Changing a nanobody at the surface of ribonuclease VapC

The surface covered by this binder was a largely helical face of ribonuclease VapC from Rhodospirillales, where leucines and aromatic side chains lay among polar and charged ones. The binder was a nanobody of 117 residues. Every structure and binding outcome described here was predicted from models of the two proteins together, and none was measured.

The target sequence was: MVVVDASVAVKWFVPEENWPVARRLLTLDLAMVAPDILAMETMSALLRKHRRREVVDQLPGQALGLLAALRVEAVPHGPLLREATALSLRCRHAVCDCFYLLVAQRRGLPLATFDRRLAALAGSLAIPLWSPDRVQEAP

The starting nanobody was: QVQLQESGGGLVQAGGSLRLSCKASGISVSRYIFTWYRQAPGKERELVALILSNGRAMTVDSVKGRFTISRDNVQNTVYLEMNNLKPEDTAVYYCNAFSFKRQDFYWGQGTQVTVSS

Here is the predicted structure of the unmutated complex.
Amino acid sequence: MVVVDASVAVKWFVPEENWPVARRLLTLDLAMVAPDILAMETMSALLRKHRRREVVDQLPGQALGLLAALRVEAVPHGPLLREATALSLRCRHAVCDCFYLLVAQRRGLPLATFDRRLAALAGSLAIPLWSPDRVQEAP
Amino acid sequence: QVQLQESGGGLVQAGGSLRLSCKASGISVSRYIFTWYRQAPGKERELVALILSNGRAMTVDSVKGRFTISRDNVQNTVYLEMNNLKPEDTAVYYCNAFSFKRQDFYWGQGTQVTVSS
Repeated sequence: MVVVDASVAVKWFVPEENWPVARRLLTLDLAMVAPDILAMETMSALLRKHRRREVVDQLPGQALGLLAALRVEAVPHGPLLREATALSLRCRHAVCDCFYLLVAQRRGLPLATFDRRLAALAGSLAIPLWSPDRVQEAP
Repeated sequence: QVQLQESGGGLVQAGGSLRLSCKASGISVSRYIFTWYRQAPGKERELVALILSNGRAMTVDSVKGRFTISRDNVQNTVYLEMNNLKPEDTAVYYCNAFSFKRQDFYWGQGTQVTVSS
């Protein structure tokens, strides 16, 4: 199992830098989990790209359909809100990102992210990172 | 010229089975994400199943265990096998091909599935 964030999910749908690494998660038979805000954060990012004319009109709807079909386990954020707020205050970090850290920590799971600030914070909390080797990975 | 042509729809009794086909020309089915959508009268078009370019297949929860999407690269065709059909499965079923990398998409014309009680 792996916790995924919006930086991973966006790269499933947009050919940005390192998008083949993000797509490797889709090709693995690896269960994925996230706070239930994942779809909202992913769609917010894709709709921002659409407003900037960076993606075709049909892409956000297709991405939403794929996210639903992927069956990423959605962890309700409400029960985590107090702890996420406390973590946000201690670390001076966005509360939405803190939900991903708490899901990873409570489940004992690695976090997959391309957000460098979130990855650094995960490291300071002893949360393992799911970081597949780049294209130089041994066969 | 890219074309997607659906077939295999029809009238069937509840509990019955149908297999829909989406024959592609002008593209290889292995290079696109193929999705089956359906649209019932007075409702919005909804995704029911998809198959990724690498062959991984997925279905939405409402049809899980009843519908199966598959692909035949030699025949250049995507299938939707529908079992234990229910009246709420009555809809026009559409095949879609999409590439996130190329950002192009194609739709078939649809095939009617009618499930009588």

Residues are numbered sequentially along each chain, without an antibody numbering scheme. At the start, the binder's CDR2 loop lay along target Leu26 to Leu28 and Leu66 to Arg71. Its CDR3 loop reached target Phe13, Trp19 and residues from Val56 to Leu66, and its framework added contacts with target Gln62, Gly65 and Arg71. Each variant was made from the running best and compared with it, and every change was in the binder.

Following the change of asparagine 54 to glutamate in CDR2, the binder was predicted to bind far more strongly. The asparagine had rested against target Thr27. Glutamate kept that contact and added a salt bridge to target Arg23, which its length and negative charge plausibly made possible. Elsewhere, binder Leu52 met target Leu66, and binder Lys64 no longer sat near the like charge of target Arg71. This variant became the running best.

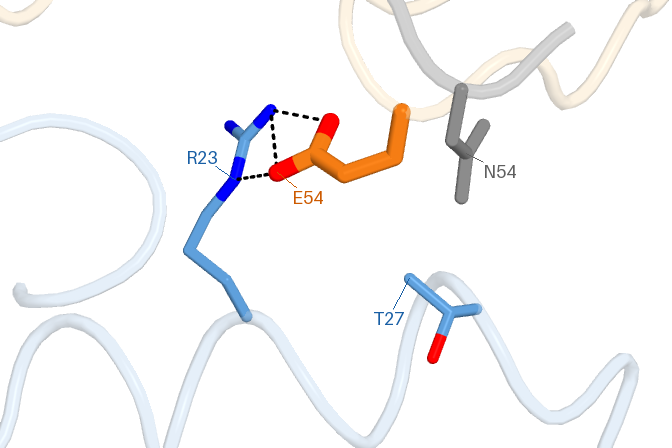
Asparagine 54 to glutamate is shown near target Arg23 and Thr27, with the old side chain gray, the new one orange and the target's residues blue. Here and below, any dashes link polar atoms that lie close in one sampled model; some don't hold up in repeat predictions, and the text doesn't count them.

Taken alone, the phenylalanine 100 to tyrosine variant was expected to bind far less tightly than the running best. In CDR3, the phenylalanine had touched target Phe13, Trp19, Leu59, Gln62, Ala63 and Leu66. Tyrosine kept Phe13 and Trp19 and reached Arg23, but left the rest. Its hydroxyl probably suited this mostly nonpolar site poorly, so Phe100 stayed.

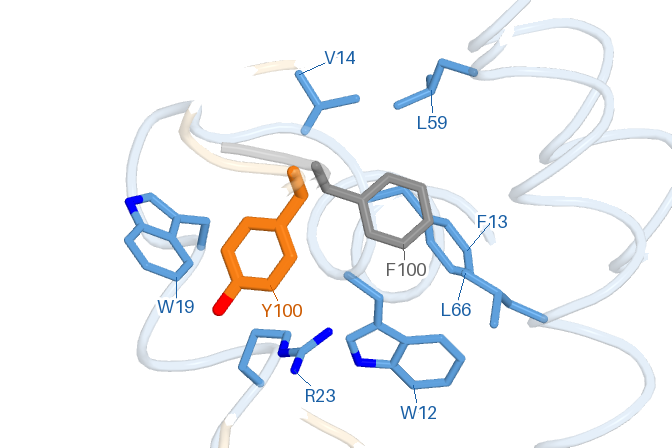
Phenylalanine 100 to tyrosine is shown among target Trp12, Phe13, Trp19, Leu59 and Leu66.

When the binder underwent leucine 52 to phenylalanine in CDR2, its complex was predicted to form less readily. Leucine had lain against target Leu26 and Leu66, whereas the ring touched Leu26 and Leu70. Both side chains are hydrophobic, so the difference may have been one of fit in this particular design. Leucine was retained.

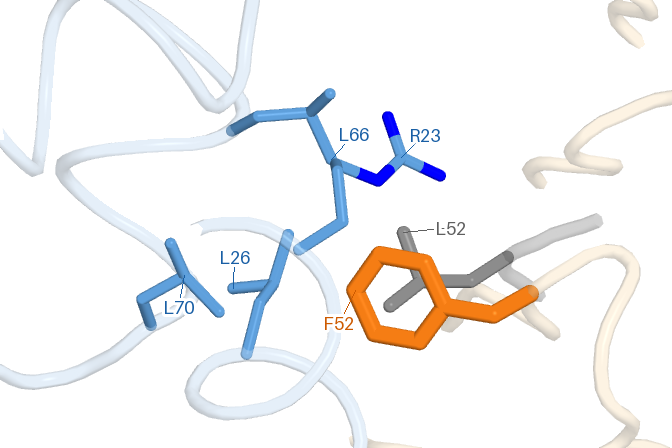
Leucine 52 to phenylalanine is shown beside target Leu26, Leu66 and Leu70.

Looking at isoleucine 33 to aspartate, leucine 50 to tyrosine, methionine 58 to leucine and lysine 101 to glutamine together, the predicted binding verdict was favorable. In CDR1, the isoleucine had only grazed target Arg23 and Leu66, while aspartate formed a salt bridge with Arg23. In CDR2, Tyr50 kept the contact with target Leu66, and Leu58 added target Ala69 to the methionine's contact with Leu70. In CDR3, Gln101 stayed against target Trp19. Binder Phe100 meanwhile left target Leu59, Gln62 and Ala63 and touched Arg23. The new charge pair was a plausible contributor, but no single change could be credited. All four were carried into the running best.

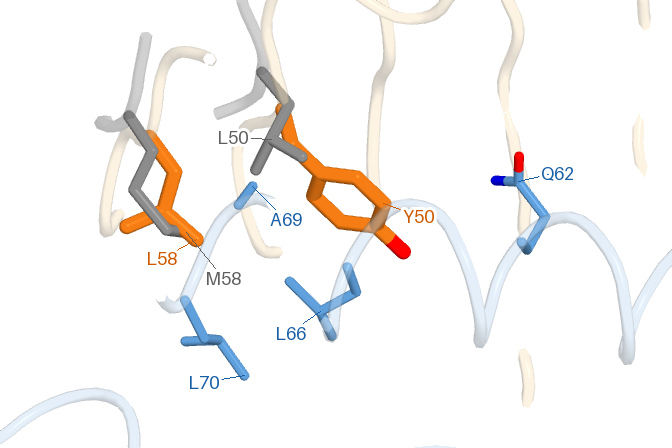
Methionine 58 to leucine and leucine 50 to tyrosine are shown near target Gln62, Leu66, Ala69 and Leu70.

Following leucine 52 to isoleucine, glutamate 54 to isoleucine, leucine 58 to phenylalanine and glutamine 103 to asparagine, modelled binding was far weaker. Binder Ile52 lost target Leu66, and Phe58 traded target Ala69 for Leu66. In CDR3, Asn103 preserved the glutamine's hydrogen bond to the backbone of target Val56. Binder Ile54 still touched target Thr27 but could not pair with Arg23. Losing that salt bridge probably mattered, although the other changes may have shared the cost. The set was dropped.

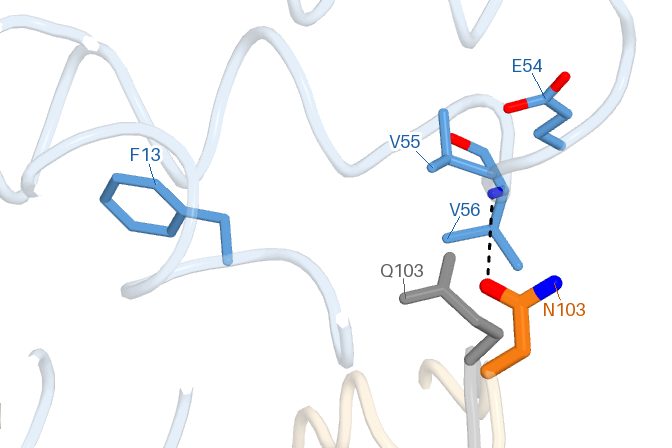
Glutamine 103 to asparagine is shown near target Phe13, Glu54, Val55 and Val56.

On its own, the leucine 58 to tyrosine variant was predicted to bind much less tightly. Leucine had sat against target Ala69 and Leu70, and with tyrosine the models gave no dependable arrangement of the complex. Since methionine and leucine had both been accommodated, a rigid ring with a polar tip may have been too much for this spot. Leu58 remained.

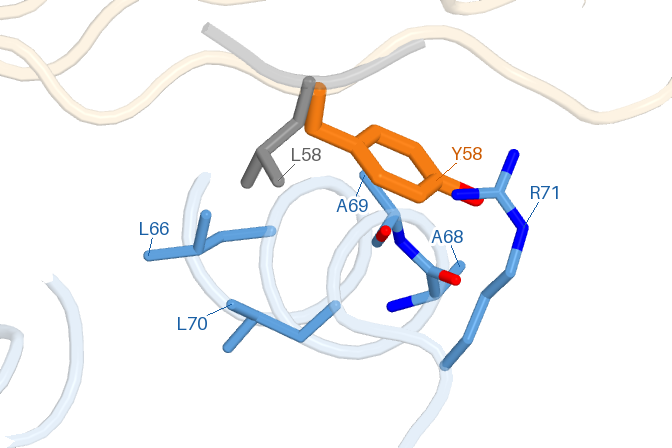
Leucine 58 to tyrosine is laid onto the earlier design's pose, near target Leu66, Ala69, Leu70 and Arg71.

With tyrosine 50 to tryptophan, leucine 52 to glutamine, phenylalanine 100 to arginine and glutamine 103 to threonine, the complex was expected to form far less readily. The first three original residues had made hydrophobic contacts, including ones to target Leu66, Leu26 and Phe13 respectively, and the fourth had bonded to the target backbone. The variant could not be placed reliably. Putting polar or charged groups at nonpolar contacts was a possible cause, but the effects were inseparable, and none of these changes was kept.

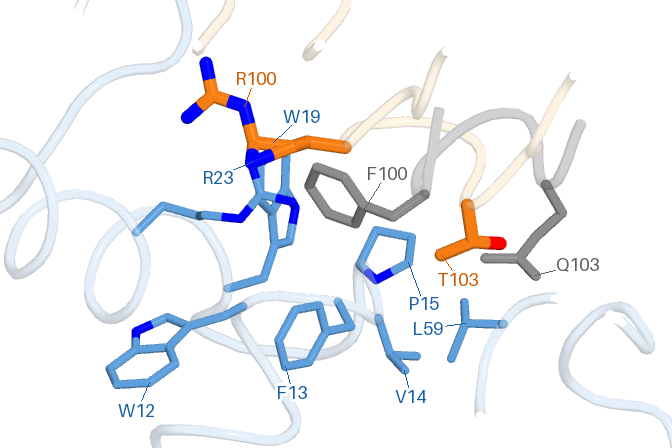
Phenylalanine 100 to arginine and glutamine 103 to threonine are shown near target Phe13, Trp19, Arg23 and Leu59.

For leucine 52 to tyrosine, the computed binding verdict was strongly unfavorable. Tyrosine kept target Leu26 but exchanged Leu66 for Arg23. Its hydroxyl may have been awkward among the target's leucines, or may have disturbed the arginine that binder Asp33 and Glu54 paired with. The running best stood.

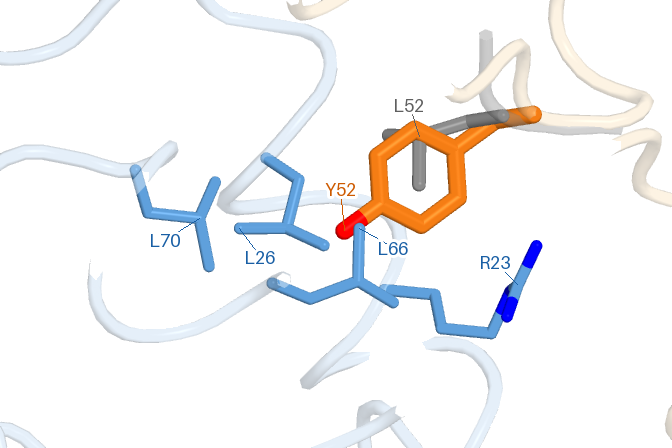
Leucine 52 to tyrosine is shown near target Arg23, Leu26, Leu66 and Leu70.

After arginine 56 to lysine in CDR2, the binder was predicted to bind about as strongly as before. Both side chains donated a hydrogen bond to the backbone of target Leu26, suggesting that either long, positive residue could serve. With no clear gain, arginine stayed.

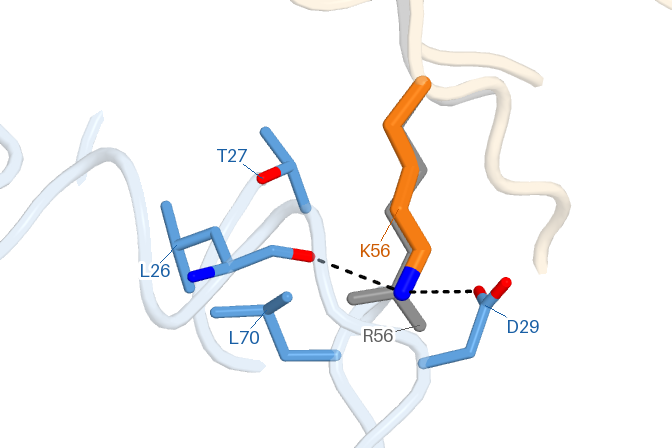
Arginine 56 to lysine is shown near target Leu26, Thr27, Asp29 and Leu70.

By itself, the phenylalanine 98 to alanine variant was expected to bind far less tightly. This CDR3 ring had leaned on target Leu59 and Gln62, and cutting it back to a methyl group left no trustworthy model of the complex. Alanine may have provided too little bulk to support the interface or the loop, and it was not adopted.

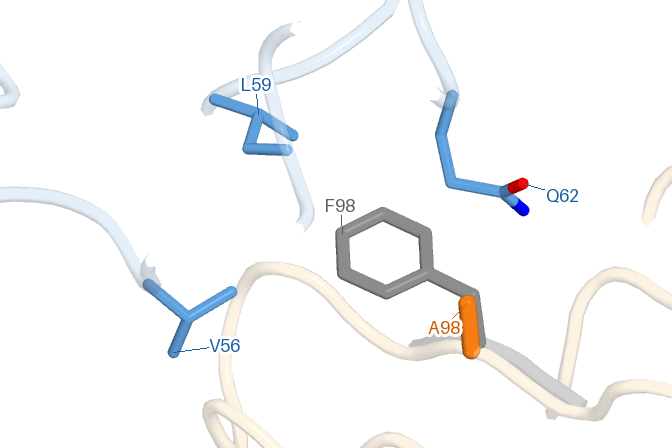
Phenylalanine 98 to alanine is laid onto the earlier design's pose, beside target Val56, Leu59 and Gln62.

When the binder underwent phenylalanine 98 to valine, its complex was predicted to form more readily. Valine only brushed target Gln62, so its own contacts did not explain the gain. However, binder Phe100 left target Trp19 and Arg23 and returned to Leu59, Gln62 and Ala63, while binder Tyr37 lost its hydrogen bond to Gln62. Valine perhaps made room for the neighboring ring while supplying support that alanine could not. This became the running best.

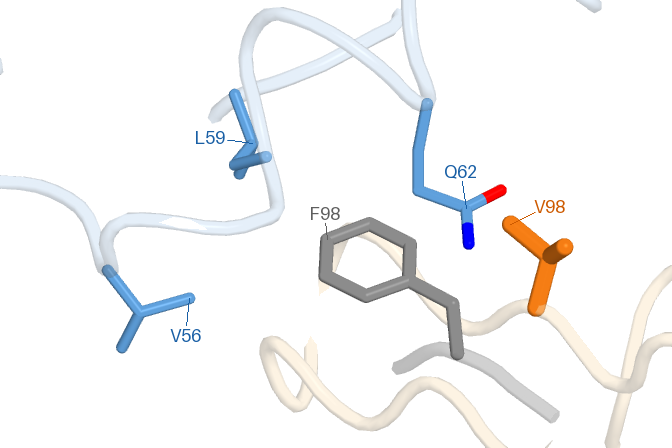
Phenylalanine 98 to valine is shown beside target Val56, Leu59 and Gln62.

Looking at tyrosine 50 to glutamate, glutamate 54 to threonine, phenylalanine 100 to tyrosine and phenylalanine 105 to tyrosine, the predicted binding verdict was very unfavorable. Binder Tyr50 had covered target Gly65, Leu66 and Ala69, and Phe105 in CDR3 had covered target Val56, Gln58, Leu59 and Gln62. No convincing complex emerged. The variant removed a charged partner of target Arg23 and repeated the Tyr100 change that had been costly alone, so it said little about positions 50 and 105. It was set aside.

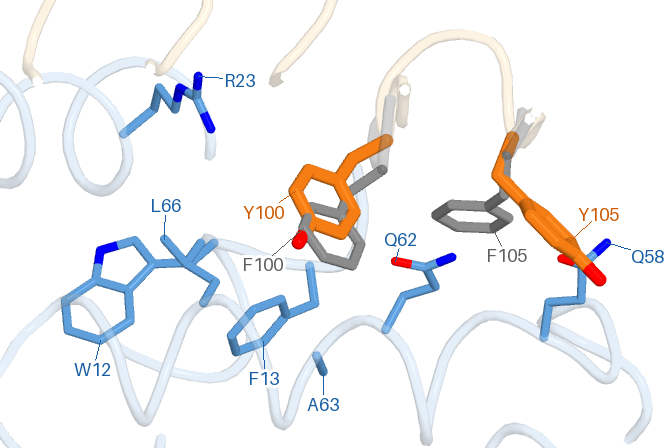
Phenylalanine 100 to tyrosine and phenylalanine 105 to tyrosine are laid onto the earlier design's pose, near target Phe13, Gln58, Gln62 and Leu66.

Following leucine 52 to phenylalanine, now in the updated running best, modelled binding was about as strong as before. Here leucine touched only target Leu26, and the ring added Thr27 and Leu66, while binder Arg56 lost a hydrogen bond to the backbone of target Leu28. Gains and losses may have balanced. The same change had hurt earlier, so its effect evidently depended on the surrounding residues. Leucine stayed.

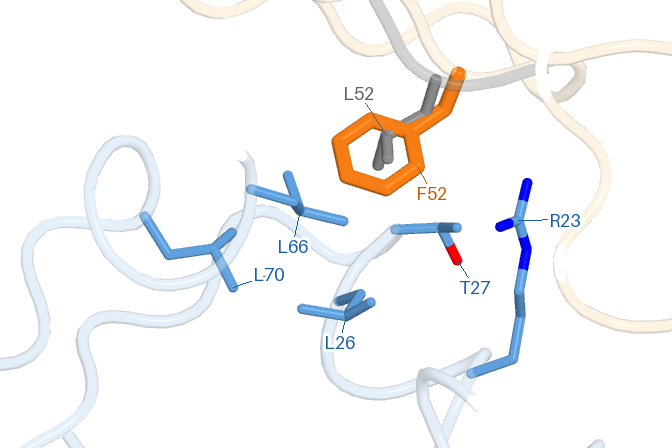
Leucine 52 to phenylalanine is shown near target Leu26, Thr27, Leu66 and Leu70.

Taken as a whole, the variant with aspartate 33 to asparagine, leucine 52 to tyrosine, serine 53 to asparagine and glutamine 101 to tyrosine was predicted to bind far less tightly. Binder Asp33 and the CDR2 residue Ser53 had both engaged target Arg23, while Leu52 and Gln101 had touched target Leu26 and Trp19. The new complex was too uncertain to read. The lost negative charge and the previously costly Tyr52 were both suspects, and nothing was carried forward.

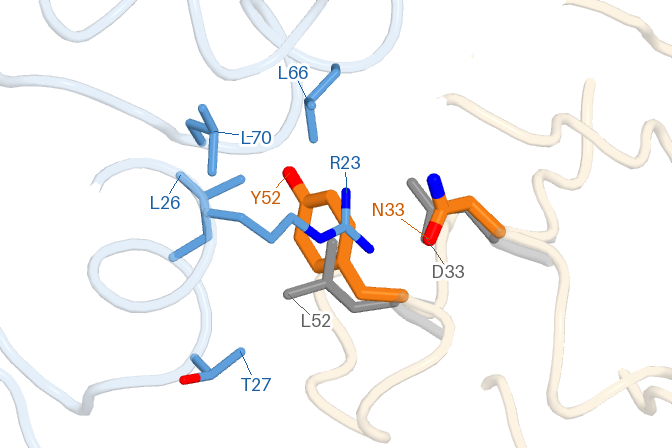
Leucine 52 to tyrosine and aspartate 33 to asparagine are laid onto the earlier design's pose, near target Arg23, Leu26 and Leu66.

With serine 53 to threonine, the complex was expected to form about as readily. Serine's hydrogen bond to target Arg23 gave way to a glancing contact. That bond seemed dispensable, perhaps because the binder's acidic residues already held the arginine. Serine was retained.

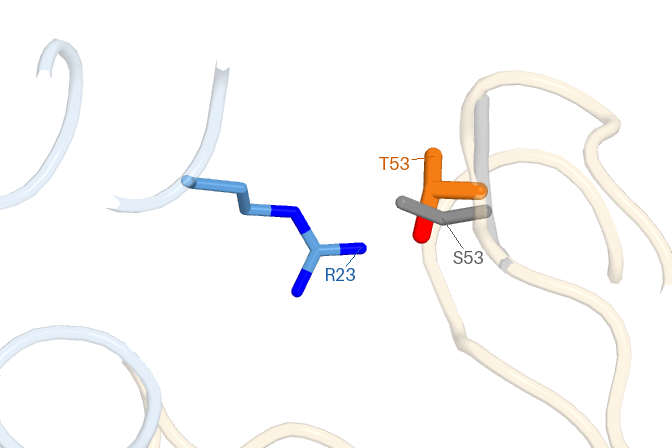
Serine 53 to threonine is shown beside target Arg23.

For aspartate 33 to serine, the computed binding verdict was strongly unfavorable. Serine, short and neutral, could not reproduce the salt bridge to target Arg23, and the models no longer settled on a credible complex. This isolated change suggested that the running best relied on Asp33, which stayed.

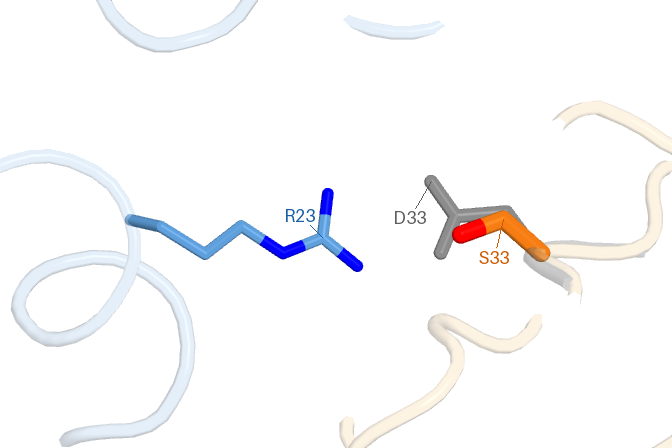
Aspartate 33 to serine is laid onto the earlier design's pose, beside target Arg23.

Following leucine 52 to proline, serine 53 to phenylalanine, threonine 59 to alanine and phenylalanine 105 to leucine, predicted binding was weaker. Binder Pro52 left target Leu26, and Phe53 replaced a hydrogen bond to target Arg23 with contacts to that residue and Trp19. Binder Ala59, in CDR2, lost target Arg71, and Leu105 retained only target Gln58. Binder Arg56 also lost its hydrogen bonds to the target backbone. These scattered losses probably outweighed the new contacts, and the set was dropped.

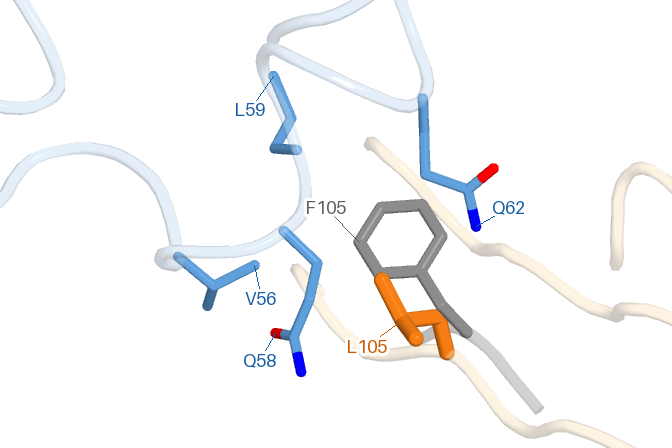
Phenylalanine 105 to leucine is shown near target Val56, Gln58, Leu59 and Gln62.

Taken alone, the aspartate 33 to tyrosine variant was expected to bind far less tightly than the running best. Tyrosine formed a hydrogen bond to target Arg23 and lay against both it and Leu66, but the salt bridge was gone, and binder Leu58 lost target Leu70. With small serine and large tyrosine both costly, charge seemed to matter more here than size. Aspartate remained.

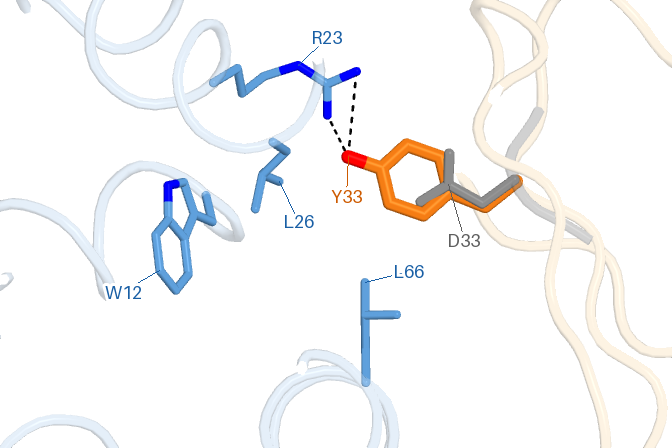
Aspartate 33 to tyrosine is shown near target Trp12, Arg23, Leu26 and Leu66.

The best design overall was the one reached with phenylalanine 98 to valine, also carrying Asp33, Tyr50, Glu54, Leu58 and Gln101. It was predicted to bind far more strongly than the starting nanobody, and its interface was modelled with confidence.

Its sequence was: QVQLQESGGGLVQAGGSLRLSCKASGISVSRYDFTWYRQAPGKERELVAYILSEGRALTVDSVKGRFTISRDNVQNTVYLEMNNLKPEDTAVYYCNAVSFQRQDFYWGQGTQVTVSS

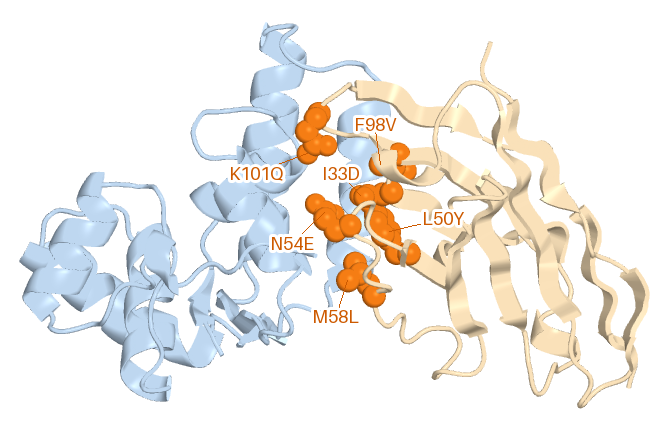
The whole final complex is shown with the target pale blue, the binder pale orange and the side chains that differ from the start as orange spheres.

For this target, the predictions favored negative side chains at binder positions 33 and 54, both paired with target Arg23. They favored phenylalanine at binder position 100, against target Phe13, Leu59, Ala63 and Leu66, with a medium-sized valine nearby at 98. Along the target's Leu26 and Leu66 to Leu70, the preferred design used binder Leu52, Tyr50 and Leu58, although Tyr50 and Leu58 had arrived only within a group. Around the edges, binder Arg56 and Gln103 bonded to the target backbone, Asp61 paired with target Arg71, and Phe105 covered the patch around target Leu59. Lysine at binder position 56 and threonine at 53 were tolerated. The predictions argued against giving up the charged partners of target Arg23, against tyrosine at binder positions 33, 52, 58 or 100, and against shrinking position 98 as far as alanine.